Designing a minibinder against an excisionase-family protein

The target was a DNA binding domain-containing protein of the excisionase family, from Bacteroidota.

Target sequence, possibly a single domain: MSSNIRIERVCQYCGTKFIAKTIVTRYCSHSCNRKAYKLEQRNKKIDYIRYAVRNIEELKYQSIGPPIYLTVKETSAILKCSTKMVYFLITTSRLKAINLSVRKTRINVLDLALIY

Starting binder: DLEIQIFGLALQVAVLRLRGASRRRIRAAERRLLDFVRRNASGEEDRGLRREAREILRIRDPEEQIEAIRRKRERHAQ

A model of the two together, with the target as the first chain:
Amino acid sequence: MSSNIRIERVCQYCGTKFIAKTIVTRYCSHSCNRKAYKLEQRNKKIDYIRYAVRNIEELKYQSIGPPIYLTVKETSAILKCSTKMVYFLITTSRLKAINLSVRKTRINVLDLALIY
Amino acid sequence: DLEIQIFGLALQVAVLRLRGASRRRIRAAERRLLDFVRRNASGEEDRGLRREAREILRIRDPEEQIEAIRRKRERHAQ
Repeated sequence: MSSNIRIERVCQYCGTKFIAKTIVTRYCSHSCNRKAYKLEQRNKKIDYIRYAVRNIEELKYQSIGPPIYLTVKETSAILKCSTKMVYFLITTSRLKAINLSVRKTRINVLDLALIY
Repeated sequence: DLEIQIFGLALQVAVLRLRGASRRRIRAAERRLLDFVRRNASGEEDRGLRREAREILRIRDPEEQIEAIRRKRERHAQ
């Protein structure tokens, strides 16, 4: 029942072909595994820094006064598009939104201005 | 990015007017826009932005106000 197949794979870090003992092996060596892990951690840190910088700017806007939230219907009227398009923008991360419940999507007016 | 922030605050004023918010809430939003402009767009190079913010605030009809913001954003995007 155990596999005796050695599988040729491409290392996901360096791109070198190698023989893997399992179908889940991603890297040709421990060194490439470590390098891929470090790169992934660096990319996560960079993404977090970008997110944190953006959120500081949003907090600056919000600290001026209370946030104003729109419904999907109100957002569609301002953008002159369908509510379907508004959900598409949210789903594709082009427009930030919060969900208070399954049917209660809200859009911050200042986030709308980023794409308006 | 100053233009986007100014027009975002202006859009807040228009949304509050569209919803029939209290005069106090609308005036507070107008003050937030004007205070932001005073603090962040006070230079000679920003004279046009200050003028545009004031032009938007003179519009009383909220739908007309939203359309004015859209037109100004389109000119700045070109």

All structures came from modelling, and all effects on binding were predicted from those structures rather than measured.

1. The first round made R19G in the binder's helix 1, with I66M and I69K in helix 4. The starting design had no reliable placement on the target, so the original residues had no assignable partners. Predicted affinity fell, and the variant could not be placed either.

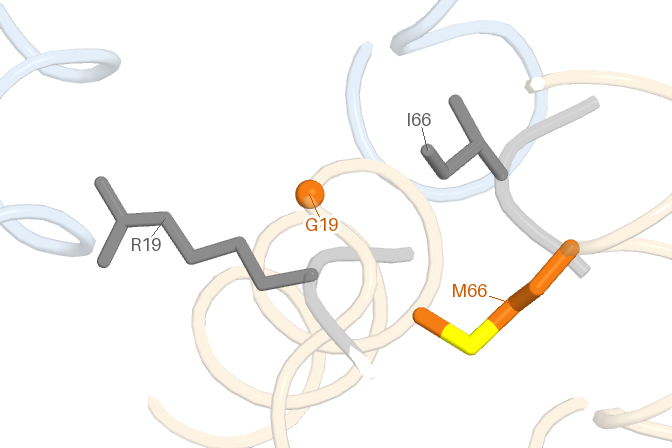
R19G and I66M, with the old binder overlaid on the new pose; close-ups show old side chains in gray, new ones in orange and target residues in blue, though none is near enough here. In every panel, a dashed line is a polar contact in that particular model; the description keeps to bonds found in a majority of the models.

2. D1F, R19V and R73F exchanged three charged residues of the starting design, their partners unknown, for hydrophobic ones. The result was expected to be a weaker binder. The added nonpolar surface did not settle it into a pose.

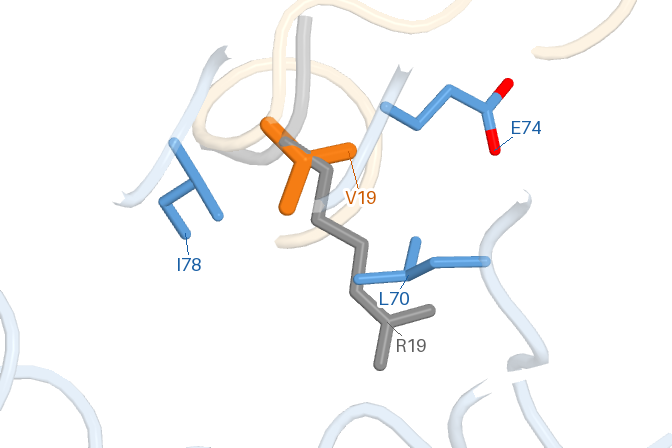
R19V in an overlay of the two binders, with target Leu70, Glu74 and Ile78.

3. I66V, I69K and R73I all lay in helix 4, which had no defined contacts. Predicted affinity again fell below that of the start, and no dependable structure emerged to explain why.

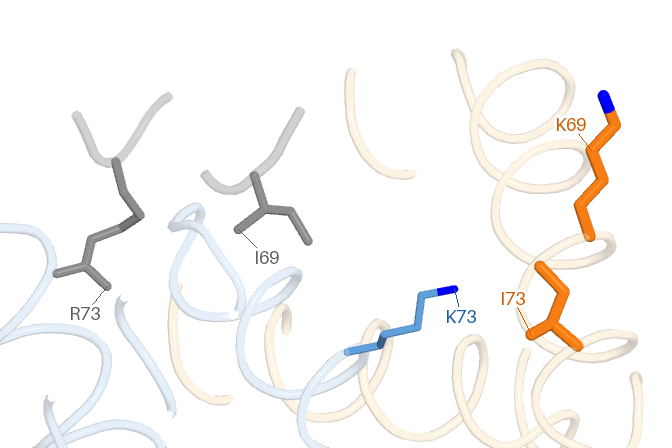
R73I and I69K in overlay, with target Lys73.

4. L11V shortened a side chain in helix 1, and R70E reversed a charge in helix 4. Neither old residue had a known partner. The modelled interface deteriorated, and its geometry remained uncertain.

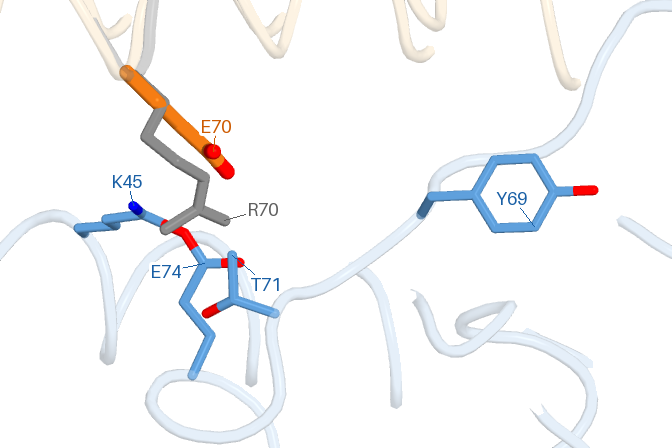
R70E in overlay, with target Lys45, Tyr69, Thr71 and Glu74.

5. V15L and L16F enlarged adjacent hydrophobic residues of helix 1, both without established contacts. A weaker binder was predicted. The extra bulk brought no definite docking position.

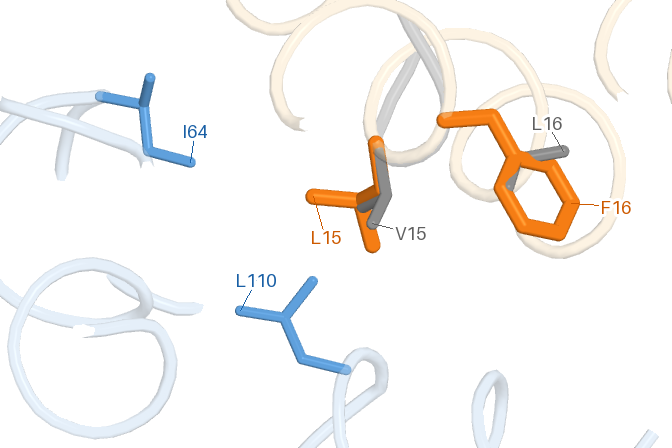
V15L and L16F in overlay, with target Ile64 and Leu110.

6. L9R put a charge into helix 1, while R32K conserved one in helix 2, again at positions with no assigned partners. Predicted affinity declined, the pose stayed unresolved, and the starting design remained the incumbent.

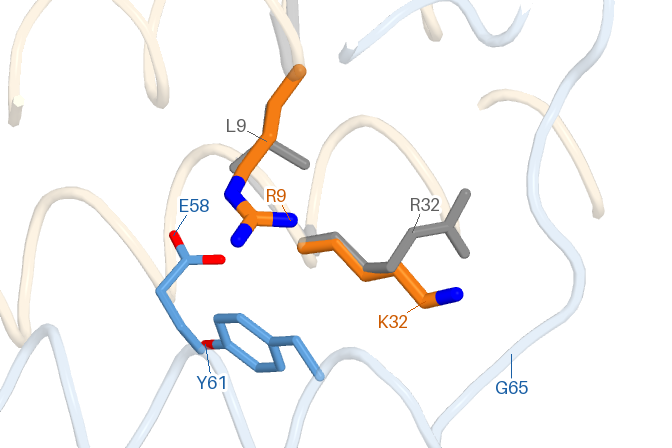
R32K and L9R in overlay, with target Glu58, Tyr61 and Gly65.

7. D1M changed the N-terminal residue of the still unplaced binder, alongside Q5L in helix 1 and A28E in helix 2. Predicted affinity rose sharply, and this variant became the incumbent. A defined pose appeared, with Met1 against target Tyr48, Tyr51 and Ala52, and Leu5 against target Asn55, Ile56 and Leu59. Glu28 only grazed target Ile64. The two nonpolar side chains probably suited this largely hydrophobic helical face better than aspartate and glutamine, which are costly to bury, although no substitution was tested alone.

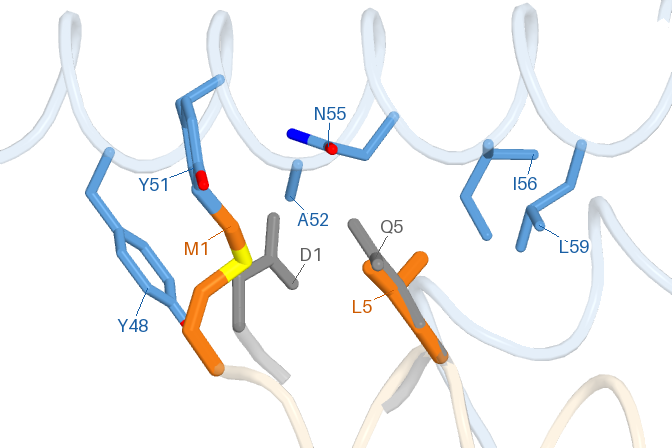
Q5L and D1M in overlay, with target Tyr48, Tyr51, Ala52, Asn55, Ile56 and Leu59.

8. M1F, R25K and R32I were applied to the new incumbent. There Met1 covered the patch around target Tyr48, Arg25 brushed target Pro66 and Ile68, and Arg32 hydrogen-bonded to the backbone of target Ile64. The modelled interface deteriorated. In a shifted pose, Phe1 met target Ala52 and Ile56, Lys25 had no lasting partner, and Ile32 rested on target Ile64. The rigid ring may have fitted poorly, and an isoleucine side chain cannot donate a hydrogen bond.

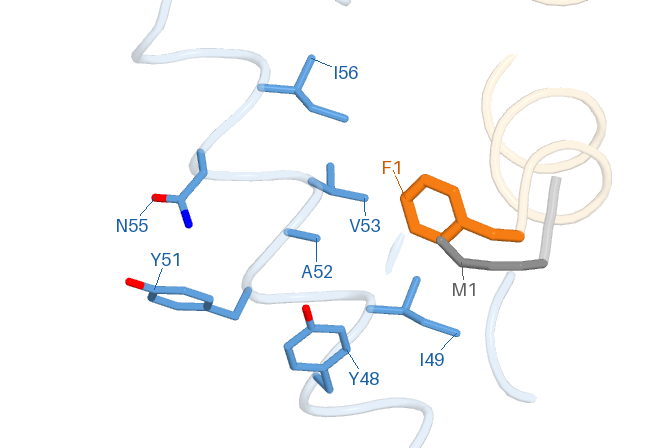
M1F among target residues including Tyr48, Tyr51, Ala52 and Ile56.

9. M1I altered the methionine on the tyrosine patch, and L11W replaced a leucine nestled among target Ile78, Val109, Leu112 and Tyr116. Predicted affinity fell steeply. Ile1 touched target Tyr51, Ala52 and Asn55 but missed Tyr48, while Trp11 traded target Val109 and Tyr116 for Ala113. Isoleucine possibly lacked the reach, or the indole was too large for its site.

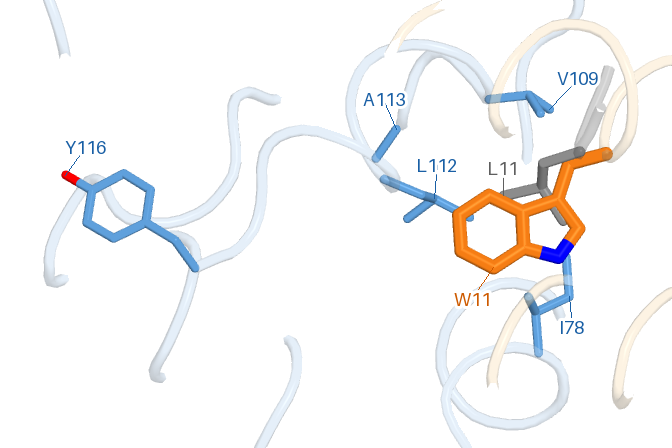
L11W with target Ile78, Val109, Leu112, Ala113 and Tyr116.

10. This round combined M1L, Q12L and I69H. Met1 had lain on the tyrosine patch, Gln12 on target Ile68, Val109 and Leu110, and Ile69 on target Tyr116. The variant was expected to be a much weaker binder. It could no longer be placed reliably, which left the cause open, even though the nonpolar surroundings of Gln12 might have seemed to suit leucine.

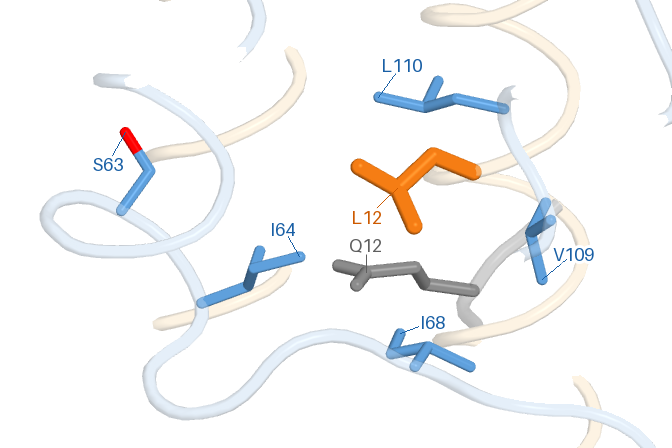
Q12L with target Ser63, Ile64, Ile68, Val109 and Leu110.

11. M1Q, R25A and N40Y replaced the methionine on the tyrosine patch, the arginine skimming target Pro66 and Ile68, and an asparagine with no regular contact. Predicted affinity fell. Neither Gln1 nor Ala25 held on to the target, and Tyr40 scarcely reached target Leu59. Glutamine resembles methionine in length, so its disengagement suggested that the patch favored nonpolar character as well as reach.

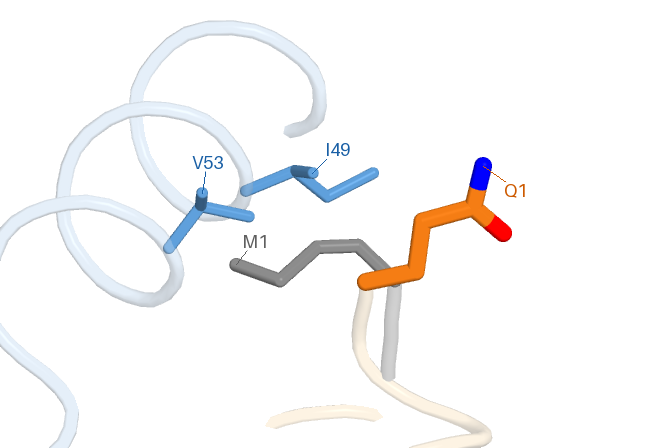
M1Q in overlay, with target Ile49 and Val53.

12. R70K and R73G changed helix 4, where Arg70 lay against target Lys80 despite their like charges, and Arg73 leaned on target Tyr116. The modelled interface deteriorated greatly. Lys70 moved to target Tyr116, which Gly73 hardly met, and binder Met1, Ile4 and Leu5 each lost packing. Glycine removes the side chain and tends to destabilize helices, so it may have loosened the fit well beyond its own position.

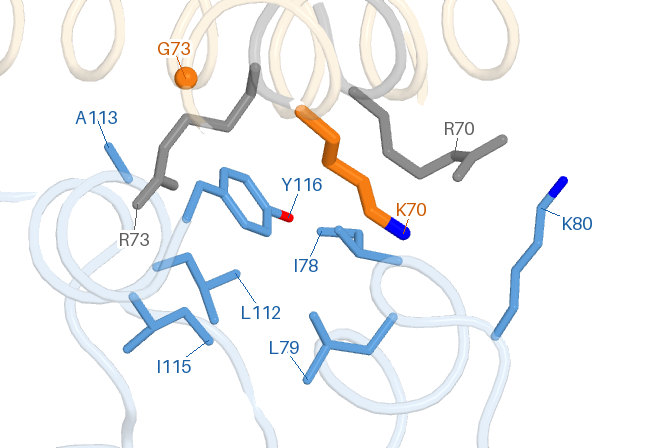
R70K and R73G with target residues including Ile78, Lys80, Ala113 and Tyr116.

13. L5R, F7Y and I69L came next. Leu5 had covered target Asn55, Ile56 and Leu59, Phe7 had no consistent partner, and Ile69 touched target Tyr116. A far weaker binder was predicted. Arg5 left the leucine's site and merely brushed target Leu110, Tyr7 stayed unengaged, and Leu69 kept only a slight hold on target Tyr116. The cost of burying a charge at position 5 was a plausible cause.

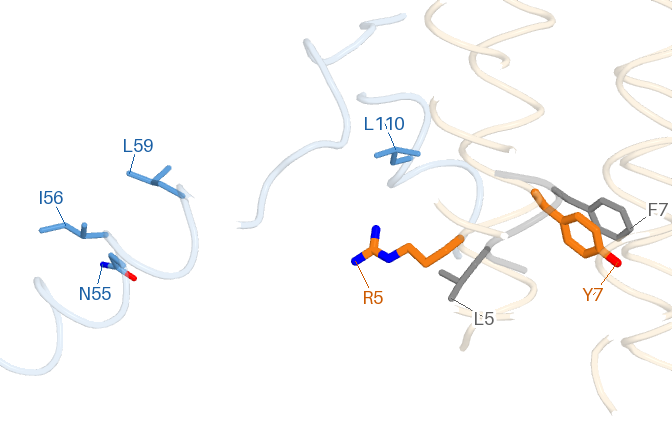
L5R and F7Y with target Asn55, Ile56, Leu59 and Leu110.

14. M1D restored the original aspartate in place of the methionine on the tyrosine patch, while I6L and R75E changed residues outside the interface. Predicted affinity dropped. The binder shifted, Asp1 only grazed target Ile56, and Leu5 parted from target Asn55 and Ile56. This was consistent with Met1 helping to seat the start of helix 1.

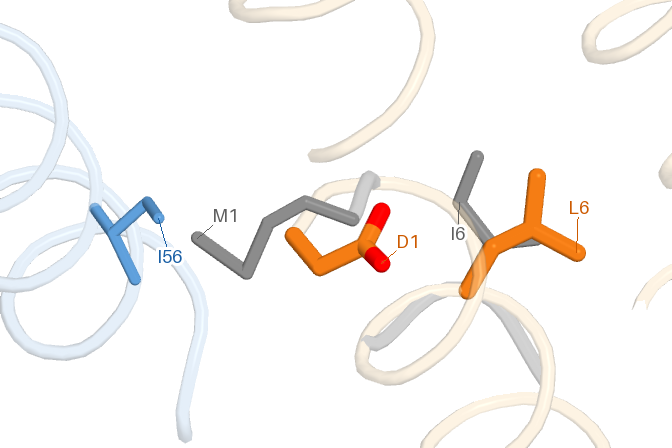
M1D and I6L in overlay, with target Ile56.

15. A41S and D46H altered loop residues, and E63D shortened a side chain in helix 4. None of the three had maintained contact with the target. The modelled interface improved, and all were carried forward. The new residues made no lasting contacts either, but the backbone of Met1 gained a hydrogen bond to target Tyr48, and Arg25 gained one to the backbone of target Pro66. Binder Leu11 and Ile69 lost touch with target Tyr116. The benefit was presumably indirect.

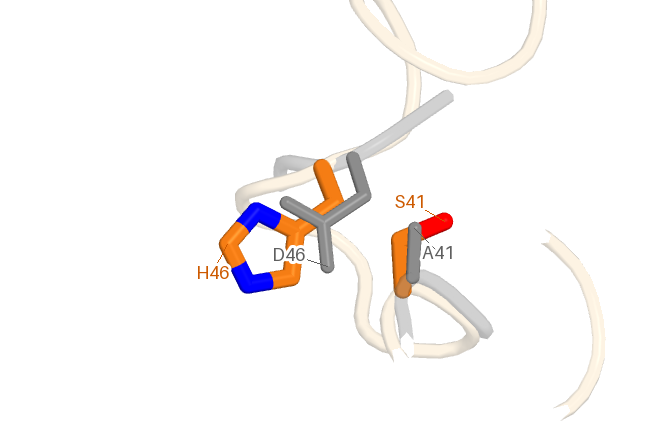
A41S and D46H, with no target residue near enough to draw.

16. E3Y, I4R and H76R were made in the updated incumbent. Glu3 had hydrogen-bonded to target Tyr48, Ile4 had bridged target Tyr48, Ala113 and Tyr116, and His76 had no partner. Predicted affinity fell heavily. The pose moved, Tyr3 was disengaged, Arg4 just reached target Ala113 and Leu114, and Met1 lost target Tyr48 and Ala52. A charge in the isoleucine's nonpolar site, together with the missing hydrogen bond, probably unseated the N-terminus.

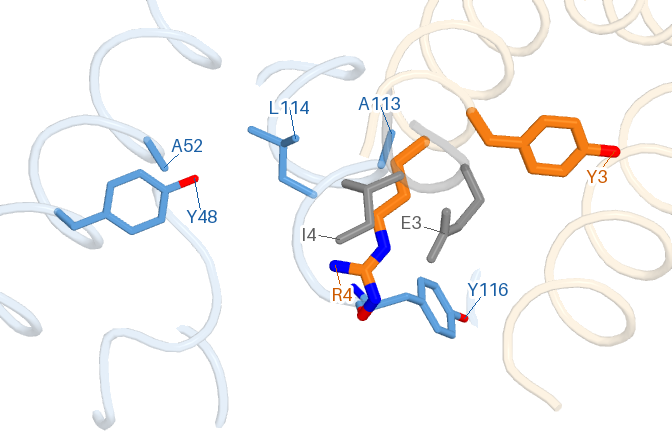
I4R and E3Y with target Tyr48, Ala52, Ala113, Leu114 and Tyr116.

17. L18R in helix 1 and K72F in helix 4 replaced residues that did not regularly meet the target. The variant was expected to be a stronger binder and became the incumbent. Both new side chains stayed out of the interface, while binder Phe7 gained packing against target Leu112 and binder Phe36 lost it against target Leu59. These contacts did not clearly explain the gain, though the helices may have adjusted against one another.

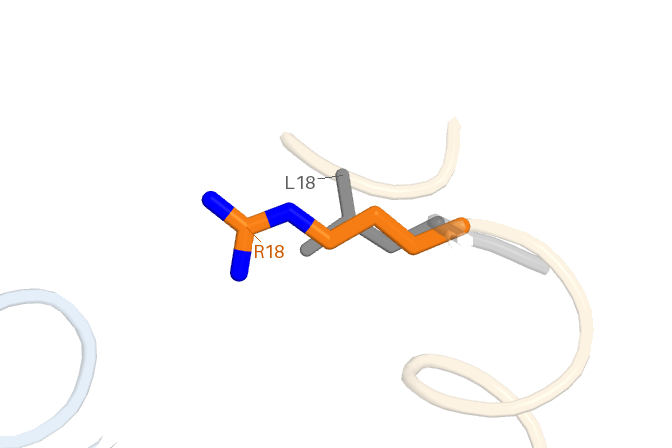
L18R, with no target residue within drawing distance.

18. M1Y and F7W enlarged two interface residues: Met1, on target Tyr48, Tyr51 and Ala52, and Phe7, on target Leu112 and Ala113. The modelled interface deteriorated severely. Tyr1 kept both target tyrosines but lost Ala52, and Trp7 retained the phenylalanine's partners. So small a change in contacts hardly accounted for the loss, although the bulkier rings may have fitted less closely.

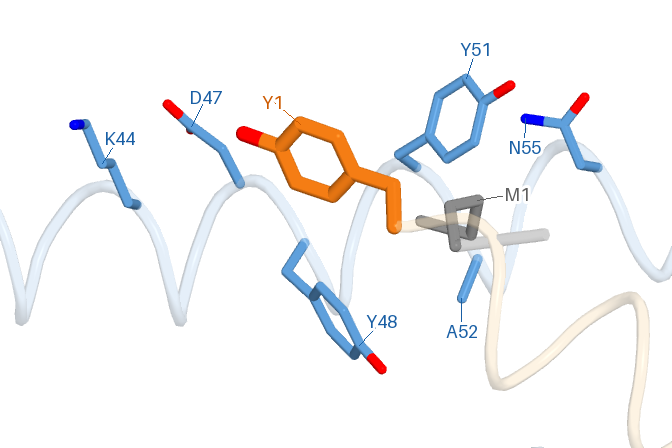
M1Y with target Lys44, Asp47, Tyr48, Tyr51, Ala52 and Asn55.

19. L11Q, Q12F and R25I were made together. Leu11 had sat among target Ile78, Val109 and Leu112, Gln12 among target Ile68, Val109 and Leu110, and Arg25 against target Pro66, hydrogen-bonded to its backbone. Predicted affinity fell sharply, and no trustworthy pose remained. A buried amide at position 11, crowding at 12 and the lost hydrogen bond at 25 could each have contributed.

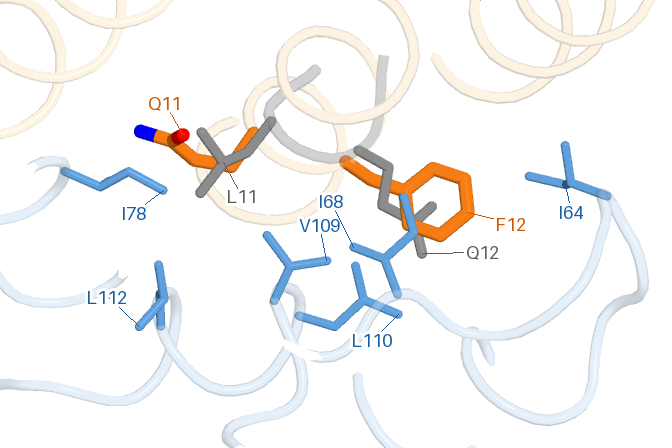
Q12F and L11Q with target Ile64, Ile68, Ile78, Val109, Leu110 and Leu112.

The best design was the incumbent from round 17, carrying D1M, Q5L, L18R, A28E, A41S, D46H, E63D and K72F. Its interface was confidently modelled, and it was expected to be a far stronger binder than the start.

Final binder: MLEILIFGLALQVAVLRRRGASRRRIREAERRLLDFVRRNSSGEEHRGLRREAREILRIRDPDEQIEAIRRFRERHAQ

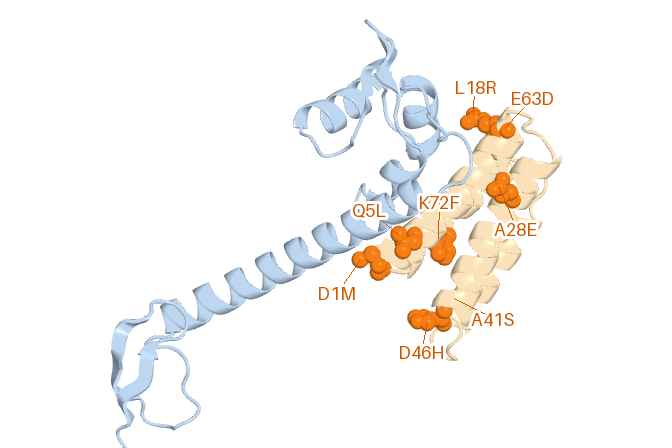
The final complex, with the target in pale blue, the binder in pale orange and side chains that differ from the start as orange spheres.

The predictions favored a largely nonpolar face along helix 1. At its beginning, flexible Met1 covered target Tyr48, Tyr51 and Ala52, Ile4 joined target Tyr48 to Ala113, and Leu5 and Leu9 covered the region around target Leu59. Binder Phe7, Leu11, Val15 and Leu16 spread across target Ile68, Leu70, Ile78, Val109, Leu112 and Ala113. Gln12 was the polar exception, and both variants that made it hydrophobic lost their pose.

Around this core, the favored design used long polar side chains. Arg19 formed a salt bridge with target Glu74, and Glu67 another with target Lys80. Binder arginines 19, 25, 32, 70 and 73 hydrogen-bonded to the target backbone, while Ile66 added packing against target Ile78.

Because substitutions always came in groups, individual preferences remained inferences, and some predicted gains arose from positions outside the interface. Within those limits, the predictions argued against replacing Met1, placing charge at 4 or 5, using tryptophan at 7 or 11, or removing the arginines that met the target. They favored moderately sized hydrophobic side chains at the center, with glutamine kept at 12 and arginines at the rim.